The target is an RNA-binding S4 domain-containing protein from Actinomycetota.

Target sequence (residues cited without a prefix): MGGGGDRAGCVIVAAVQEIPIRGHMIRLGQLLQHAGLADSGGAAKQLLLDGAVTVNGEPEARRGRQLHPGDVVTVEGASVRLT

Starting antibody Fv (heavy chain H: and light chain L:, each numbered sequentially): VH: EVQLQESGPSLVKPSQTLSLTCSVTGDSITIVAWSWIRKFPGNKLEYMGYINIFGRTFYHPSLKSRISITRDTSKNQYYLQLNSVTTEDTATYYCARGVLVYWGQGTSVTVSS VL: DIVLTQSPATLSVTPGDSVSLSCRASQSVENELHWYQQKSHESPRLLIKYASTSLSGIPSRFSGSGSGTDFTLSINSVETEDFGMYFCQQSFETPLTFGGGTKLEIK

Modelled complex:
């Protein structure tokens, strides 16, 4: 991930990581913390406000967005698919 | 079902490195974040840090200079190293899955000369 | 760091009593407040996440309420299996922090 020098934050898109969920739904903010893509609810809120997150290719700003199996969440170029 | 088991020494001398292993069964360790938490004498809990689904780590700021969390996906294990321990690091150490839904049994570590 | 203050430190009750355990945050954590139970010789168990959402399998006598800085765990008609330690934990701001705990014990 990323090269040397000052290229911090540059992300090369890799294969989509699959994450199974228990039950039929997880909220977006919860998923971000569950996967460790945000280290707190405040960090998740800021990522969403900054426009860094899409759900199924569409920008999403709500931590409460409900996600179901088959949904794809992309954070700064890294993607996860719920199963 | 998901099971977590901590292992490592129960006694470590001051200035040494504490090394613990969390062995995970039931799920691959690549599908969720994995955490280390400790409980001090007197029931104080401290969230130490985690390793995420991509192998990136996040640490409690007070521990950042001495903590390392790593994983071995082929063994389905992740690890805690805490350098330069003192008696203040005496605690029960837990591994935990995700947003702390599943916790291991805990392992008691005493730091004493 | 966000400090979570739990009160009372110890709560002595008779089975069948209804009780409320308090958790106060030093600044708003919105709804990012979670409750754990730890019985003697066991690992912590998550009871309530995000202030008021019960985990599957948690008895209905447990409920959580509150937002911002003031949170309550209620146990309606305490049973003998409920005695032990209760901790709150916030996930809104790093470092993630726990309260000091409330011990629920038999009178």
């Amino acid at each position: 991930m990323g090269g040397g020098g000052d290229r911090a934050g540059c992300v090369i898109v890799a294969a989509v990581q699959e994450i199974p969920i228990r039950g039929h739904m997880i909220r977006l903010g919860q998923l971000l913390q569950h996967a460790g893509l945000a280290d707190s609810g405040g960090a998740a809120k800021q990522l969403l406000l900054d426009g860094a997150v899409t759900v199924n290719g569409e920008p999403e700003a709500r931590r409460g967005r409900q996600l179901h199996p088959g949904d794809v969440v992309t954070v700064e170029g890294a993607s996860v698919r719920l199963t | 079902e998901v099971q977590l088991q901590e292992s490592g020494p129960s006694l470590v001398k001051p200035s040494q490195t504490l090394s613990l292993t969390c062995s995970v069964t039931g799920d691959s360790i690549t599908i969720v974040a994995w955490s280390w938490i400790r409980k001090f004498p007197g029931n104080k809990l401290e969230y130490m840090g985690y390793i995420n689904i991509f192998g990136r780590t996040f640490y409690h700021p007070s521990l950042k200079s001495r903590i390392s969390i790593t994983r071995d996906t082929s063994k389905n294990q992740y690890y805690l190293q805490l350098n330069s321990v003192t008696t203040e690091d005496t605690a029960t150490y837990y591994c935990a899955r995700g947003v702390l839904v599943y916790w291991g049994q805990g392992t008691s570590v005493t730091v004493s000369s | 760091d966000i400090v979570l203050t739990q009160s009372p430190a110890t709560l002595s009750v008779t089975p069948g009593d209804s009780v409320s355990l308090s958790c106060r945050a030093s600044q708003s954590v919105e709804n990012e407040l979670h409750w754990y139970q730890q019985k003697s010789h066991e690992s912590p168990r998550l009871l309530i996440k995000y202030a008021s959402t019960s985990l599957s399998g948690i008895p209905s006598r447990f409920s959580g309420s509150g937002s911002g800085t003031d949170f309550t765990l209620s146990i309606n008609s305490v049973e003998t299996e409920d005695f032990g330690m209760y901790f709150c934990q916030q996930s809104f701001e790093t470092p993630l922090t726990f309260g000091g705990g409330t011990k629920l014990e038999i009178k």

All structures and binding changes described here are computational predictions, not experimental observations.

## Step 1: L:F92Q

L:F92, in CDR-L3, packs against the target's G41 and G42, and its backbone hydrogen-bonds to S40 and G42. L:F92Q is likely a wash, and the starting design remains the working design. Glutamine loses the packing, and H:D27 loses a salt bridge to R22. Both backbone bonds survive, suggesting that they matter more than the ring.

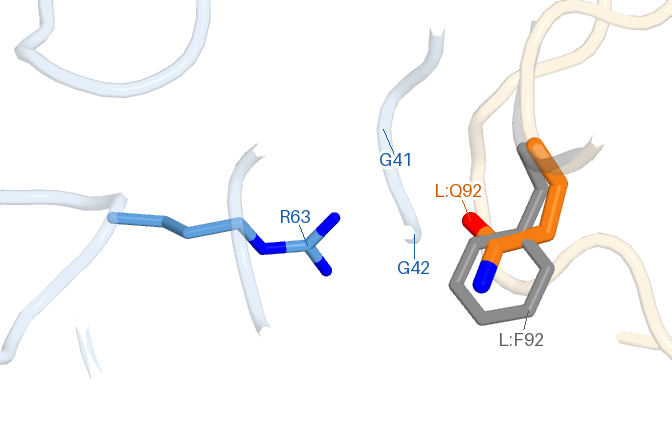
L:F92Q near G41, G42 and R63, with the old side chain gray, the new one orange and target residues blue. Dashes in these pictures mark polar contacts in a single prediction; the text goes by what most predictions agree on, which may be fewer bonds.

## Step 2: H:A33K/H:V99N/L:E32Q

H:A33 shares a backbone hydrogen bond with H34, H:V99 rests against Q33 and H34, and L:E32 bonds to Q33 and pairs with R63. The triple variant is predicted to enhance affinity and becomes the working design.

H:K33 keeps the backbone bond, adds one to the backbone of Q33, and lies along Q33, H34 and G36. H:N99 hydrogen-bonds to the backbone of Q30 and H34. L:Q32 still bonds to Q33 and touches G41, but gives up the salt bridge. Elsewhere, R22 loses both its partner H:D27 and its like-charged neighbor H:R97. Polar side chains satisfying exposed backbone at a helix end could explain the gain, though no single edit can be credited.

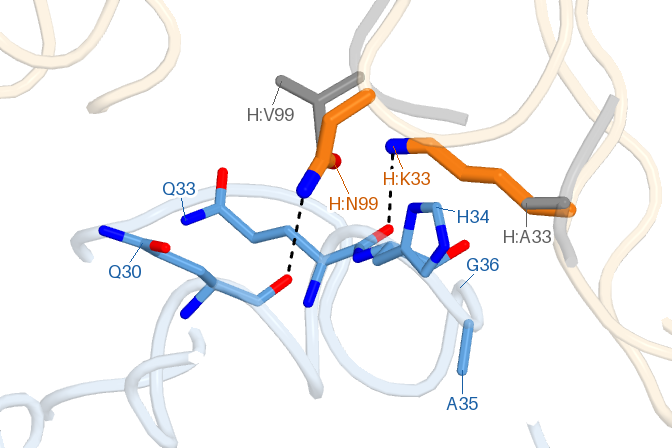
H:A33K and H:V99N beside Q30, Q33, H34 and G36.

## Step 3: L:T53E

L:T53, in CDR-L2, has no lasting contact with the target. Predicted affinity increases with L:T53E, which joins the working design. Glutamate forms a salt bridge with R27 and a hydrogen bond with Q30. Its length and charge probably let it engage partners that threonine cannot.

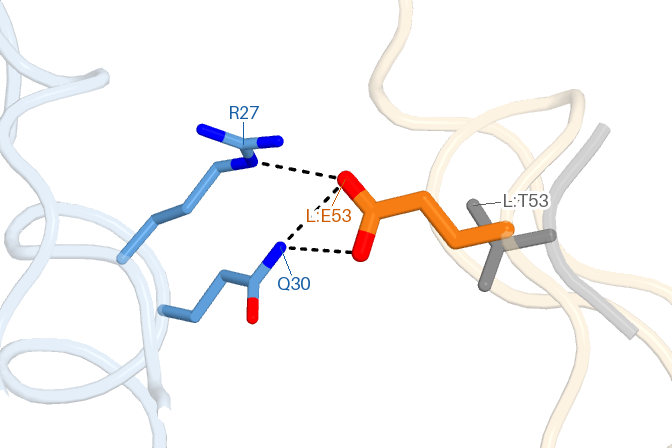
L:T53E with R27 and Q30.

## Step 4: H:F54W

H:F54, in CDR-H2, lies against L37 and A78. H:F54W likely makes little difference and is not kept. Tryptophan retains that packing and adds a hydrogen bond to Q17. Either aromatic ring seems to cover this nonpolar patch adequately.

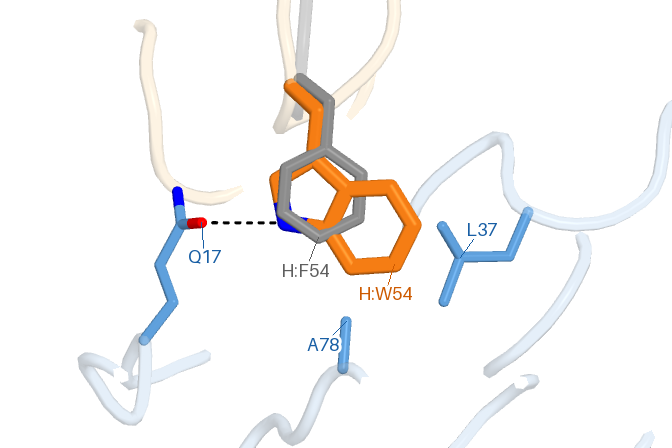
H:F54W with Q17, L37 and A78.

## Step 5: H:I31L/H:I53S/H:F54I

H:I31 touches P20, H:I53 packs against A35 and L37 with a backbone bond to A35, and H:F54 covers L37 and A78. This variant is predicted to reduce affinity sharply and is discarded. H:L31 only grazes E18, I19 and P20, H:S53 scarcely reaches A35, and H:I54 has no stable contact. Lost hydrophobic packing is the probable cause, although the edits cannot be separated.

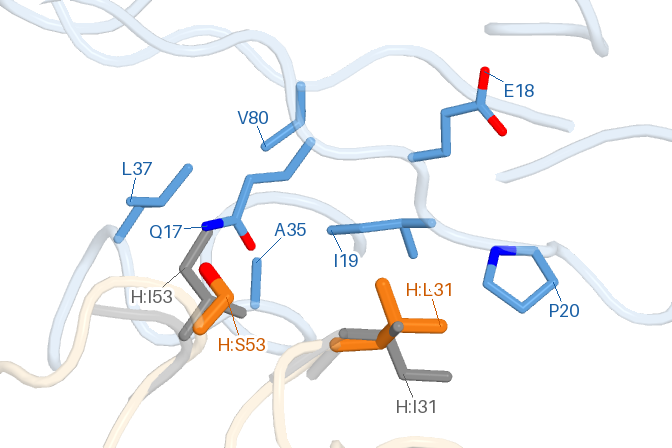
H:I53S and H:I31L near I19, P20, A35 and L37.

## Step 6: L:T94L

L:T94, in CDR-L3, sits against D39. Modelled affinity decreases with L:T94L, so threonine stays. Leucine touches the same residue, and the contacts alone do not explain the loss. A larger, wholly nonpolar group may be a poor neighbor for a carboxylate.

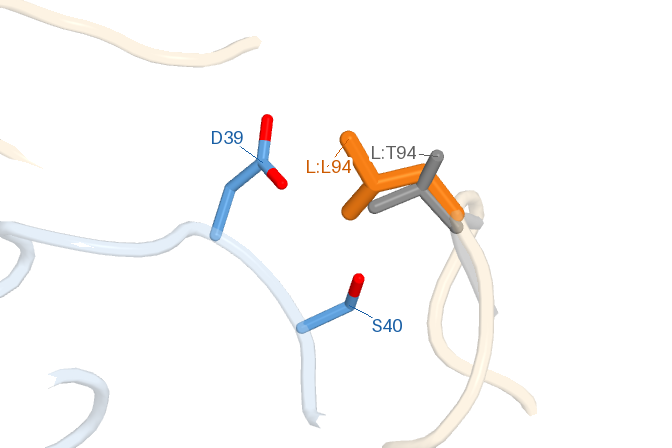
L:T94L beside D39 and S40.

## Step 7: H:I31D

H:I31, in CDR-H1, leans on P20. H:I31D is likely neutral and is not carried forward. Aspartate keeps the proline contact, which suggests that it does not require a hydrophobic side chain.

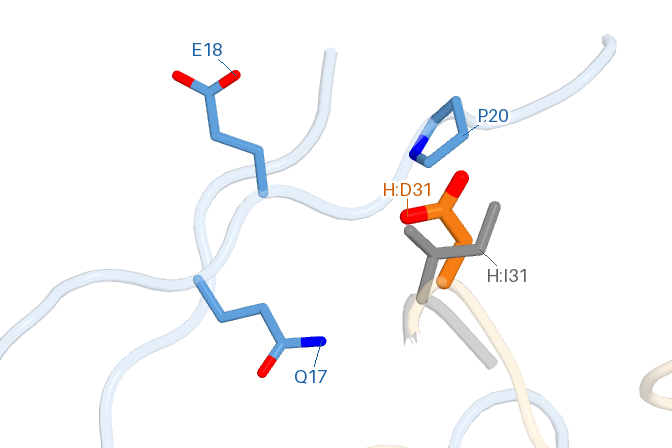
H:I31D near Q17, E18 and P20.

## Step 8: H:V32I

H:V32, also in CDR-H1, packs against H34. The H:V32I variant is predicted to weaken binding greatly and is dropped. Isoleucine still touches H34, so no lost contact accounts for this. The space may be too tight for an extra methylene group.

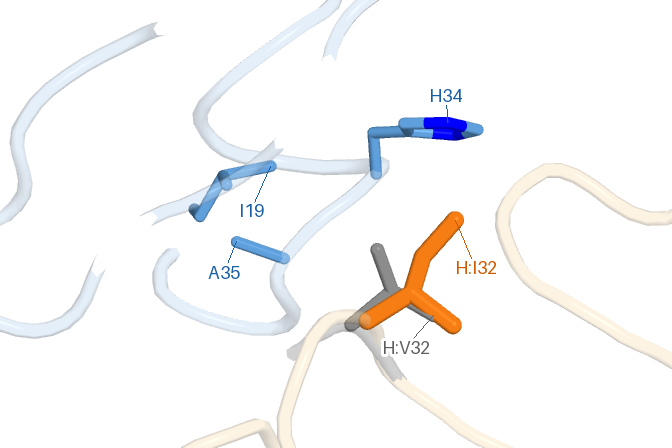
H:V32I with I19, H34 and A35.

## Step 9: H:V32G/H:F58H/H:Y102L

H:V32 contacts H34, H:F58 contacts D39, and H:Y102 rests against R22. Predicted affinity falls steeply after these edits, and none is kept.

H:H58 gains a hydrogen bond to D39, but H:G32 hardly reaches I19 or H34, and H:L102 leaves R22. Nearby, H:T30 loses its backbone bond to Q17, and H:I53 shifts from L37 toward Q17 and I19. Glycine may leave a cavity and loosen the loop, though the other edits could share the blame.

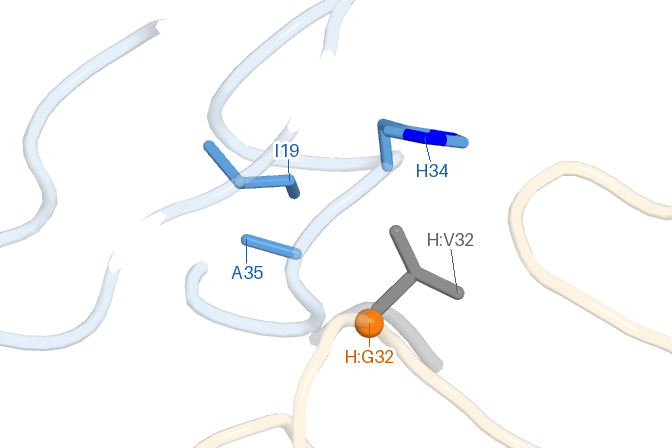
H:V32G with I19, H34 and A35.

## Step 10: H:I53E

H:I53 nestles against A35 and L37 and bonds to A35 backbone to backbone. H:I53E is likely a major setback and is set aside. The variant has no reliably predicted binding position, so its contacts are unknown. Burying a charge on this nonpolar surface would plausibly be costly.

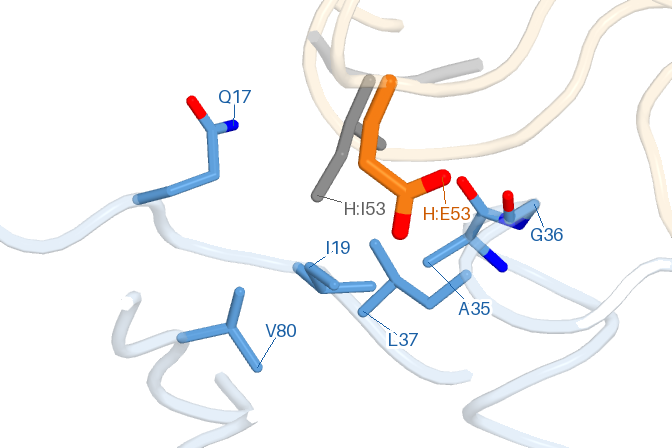
H:I53E, superimposed on the earlier design's pose, near I19, A35, L37 and V80.

## Step 11: H:V32M

H:V32 lies against H34. The H:V32M variant is computed to lower affinity, and valine is retained. Methionine keeps the contact, but H:N99 loses the hydrogen bond from its own backbone to H34. The site appears sized for valine, and methionine's flexibility may explain why it fares less badly than isoleucine.

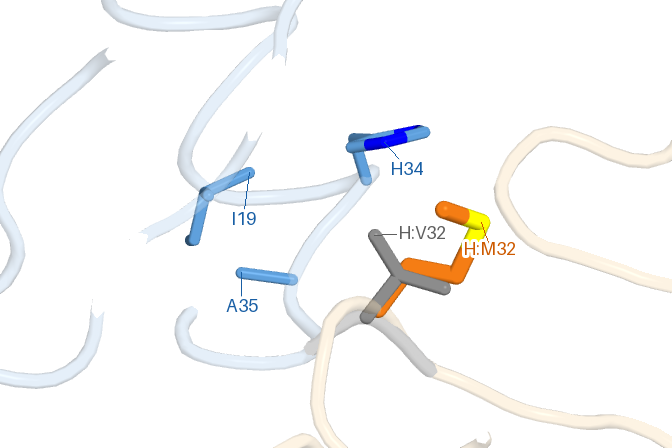
H:V32M with I19, H34 and A35.

## Step 12: H:N52Y

H:N52, in CDR-H2, touches G36 and hydrogen-bonds to its backbone. Expected affinity drops greatly with H:N52Y, which is not adopted. Tyrosine still touches G36 but loses the bond, and the backbone bonds from H:T30 to Q17 and H:I53 to A35 also disappear. The bulky ring probably pushes both loops out of register.

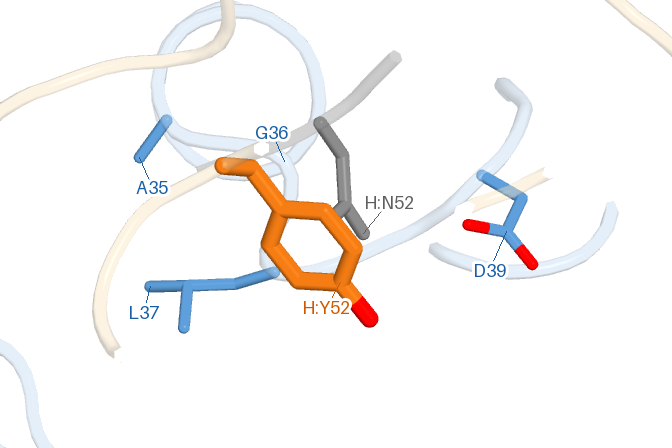
H:N52Y near A35, G36, L37 and D39.

## Step 13: L:E53W

L:E53 pairs with R27 and hydrogen-bonds to Q30. L:E53W is likely a setback, so glutamate stays. Tryptophan lies against R27 but makes neither polar interaction. Together with the threonine comparison, this suggests that charge and hydrogen bonding count for more here than bulk.

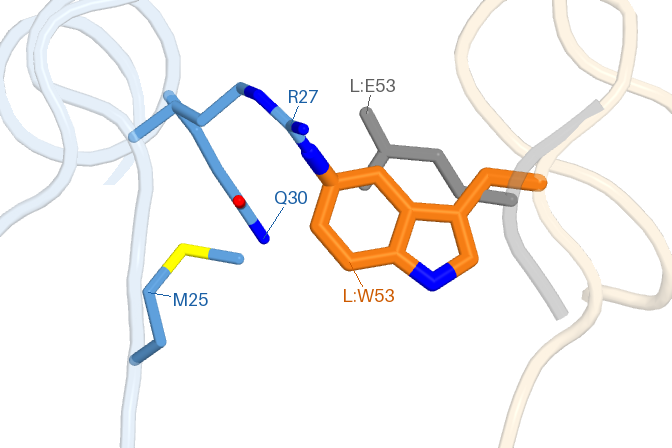
L:E53W with M25, R27 and Q30.

## Step 14: L:F92W

L:F92 touches G42 and makes backbone bonds to S40 and G42. The L:F92W variant is predicted to be affinity-neutral and is not kept. Tryptophan preserves those bonds and extends its packing to G41, K45 and R63. As with glutamine, the unchanged backbone interactions seem to be what counts.

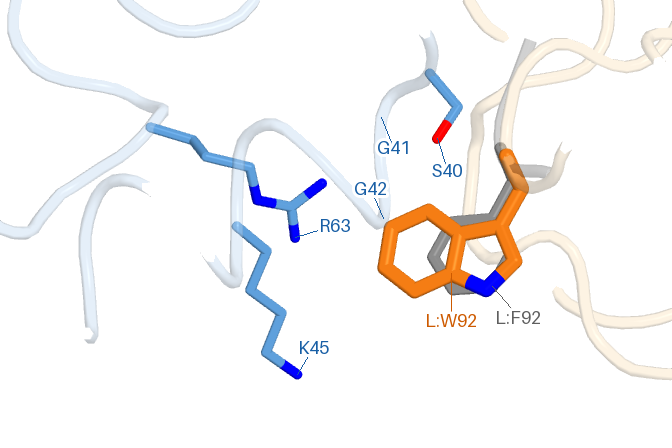
L:F92W with S40, G41, G42, K45 and R63.

## Step 15: H:N99Y/H:Y102F/L:S91N

H:N99 bonds to the backbone of Q30 and H34, H:Y102 touches R22, and L:S91 bonds to Q33 and the G41 backbone. Predicted affinity decreases markedly, and the working design stands. H:F102 and L:N91 preserve the earlier contacts. H:Y99 keeps its backbone bond to H34 and its packing on Q33, but loses asparagine's side-chain bonds. That makes it the leading suspect, though it is not tested alone.

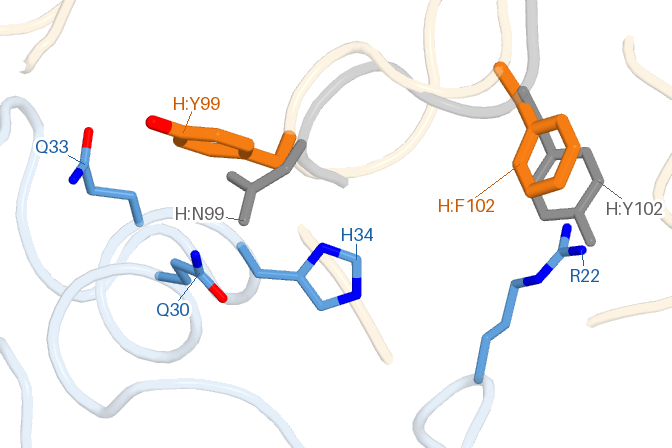
H:N99Y and H:Y102F near R22, Q30, Q33 and H34.

## Step 16: H:Y50W/L:Q32K/L:Y50R

H:Y50 covers G36 and D39, L:Q32 bonds to Q33 and touches G41, and L:Y50 rests against Q30. The combination is likely a large step backward and is discarded.

H:W50 contacts only D39, while L:K32 and L:R50 lose their predecessors' contacts and bring positive charge close to R63 and R27, respectively. H:F58 also parts from D39, and L:E53 from Q30. Repulsion probably contributes, but its share cannot be isolated.

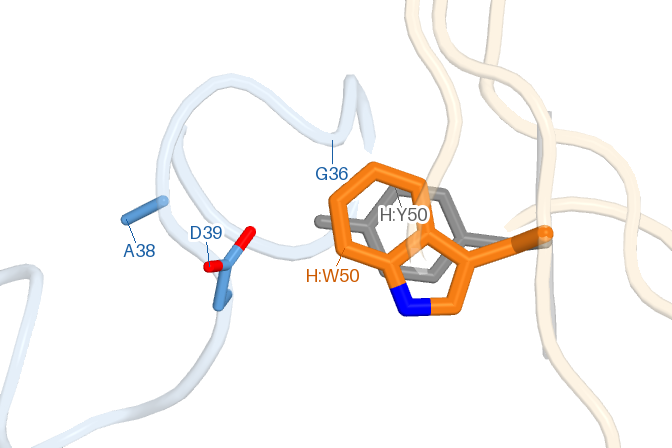
H:Y50W near G36, A38 and D39.

## Step 17: H:F58W

H:F58, in CDR-H2, packs against D39. The H:F58W variant is predicted to leave affinity about the same, and phenylalanine remains. The larger ring finds no new partner, so its extra surface apparently goes unused.

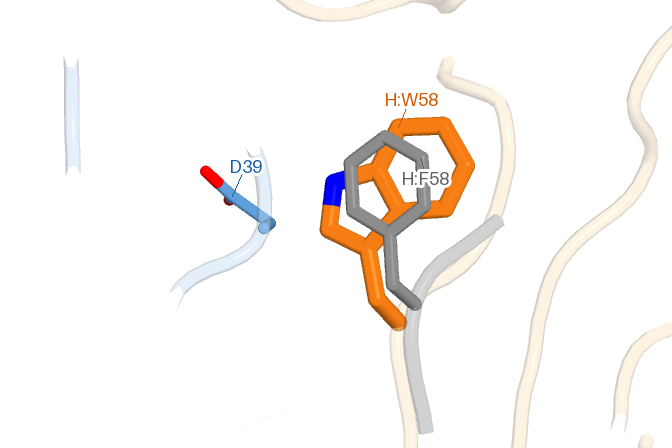
H:F58W beside D39.

## Step 18: H:I31S

H:I31 rests on P20. Predicted affinity increases with H:I31S, which enters the working design. Serine also touches P20, so the contacts leave the gain unexplained. A small polar group may fit more easily than isoleucine, while avoiding the charge that aspartate would bring near E18.

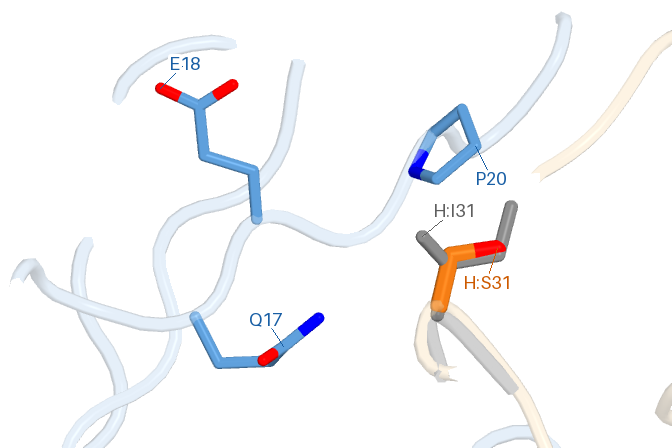
H:I31S near Q17, E18 and P20.

## What the target wants

The best design carries H:I31S/H:A33K/H:V99N/L:E32Q/L:T53E. It is predicted to bind far better than the starting design, with a confidently modelled interface.

Final sequences: VH: EVQLQESGPSLVKPSQTLSLTCSVTGDSITSVKWSWIRKFPGNKLEYMGYINIFGRTFYHPSLKSRISITRDTSKNQYYLQLNSVTTEDTATYYCARGNLVYWGQGTSVTVSS VL: DIVLTQSPATLSVTPGDSVSLSCRASQSVENQLHWYQQKSHESPRLLIKYASESLSGIPSRFSGSGSGTDFTLSINSVETEDFGMYFCQQSFETPLTFGGGTKLEIK

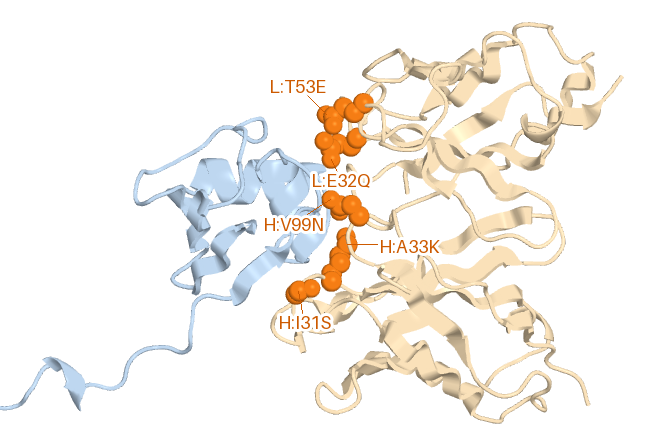
The final complex, with the target pale blue, the binder pale orange and the changed side chains as orange spheres.

The predictions favor a binder that hydrogen-bonds to the target's backbone from Q30 to G36. H:N52 does this, as do H:K33 and H:N99, whose benefit appears only jointly with L:Q32. Alongside them, the preferred side chains are valine at H:32 against H34, a hydrophobe at H:53 against A35 and L37, and an aromatic ring at H:54 over L37 and A78.

At the edges, the predictions favor glutamate at L:53 facing R27 and Q30, serine at H:31 beside P20, and threonine over leucine at L:94. L:E30 pairs with K45 and R63 in both the starting and final designs, but is never varied. L:92 appears to work through its backbone and tolerates different side chains, while tryptophan adds no clear benefit there or at H:54 or H:58.

The predictions disfavor extra bulk at H:32 or H:52 and a negative charge at H:53. Less certainly, because the evidence comes from combined edits, they also disfavor glycine at H:32, tyrosine at H:99 and positive charges facing R27 or R63.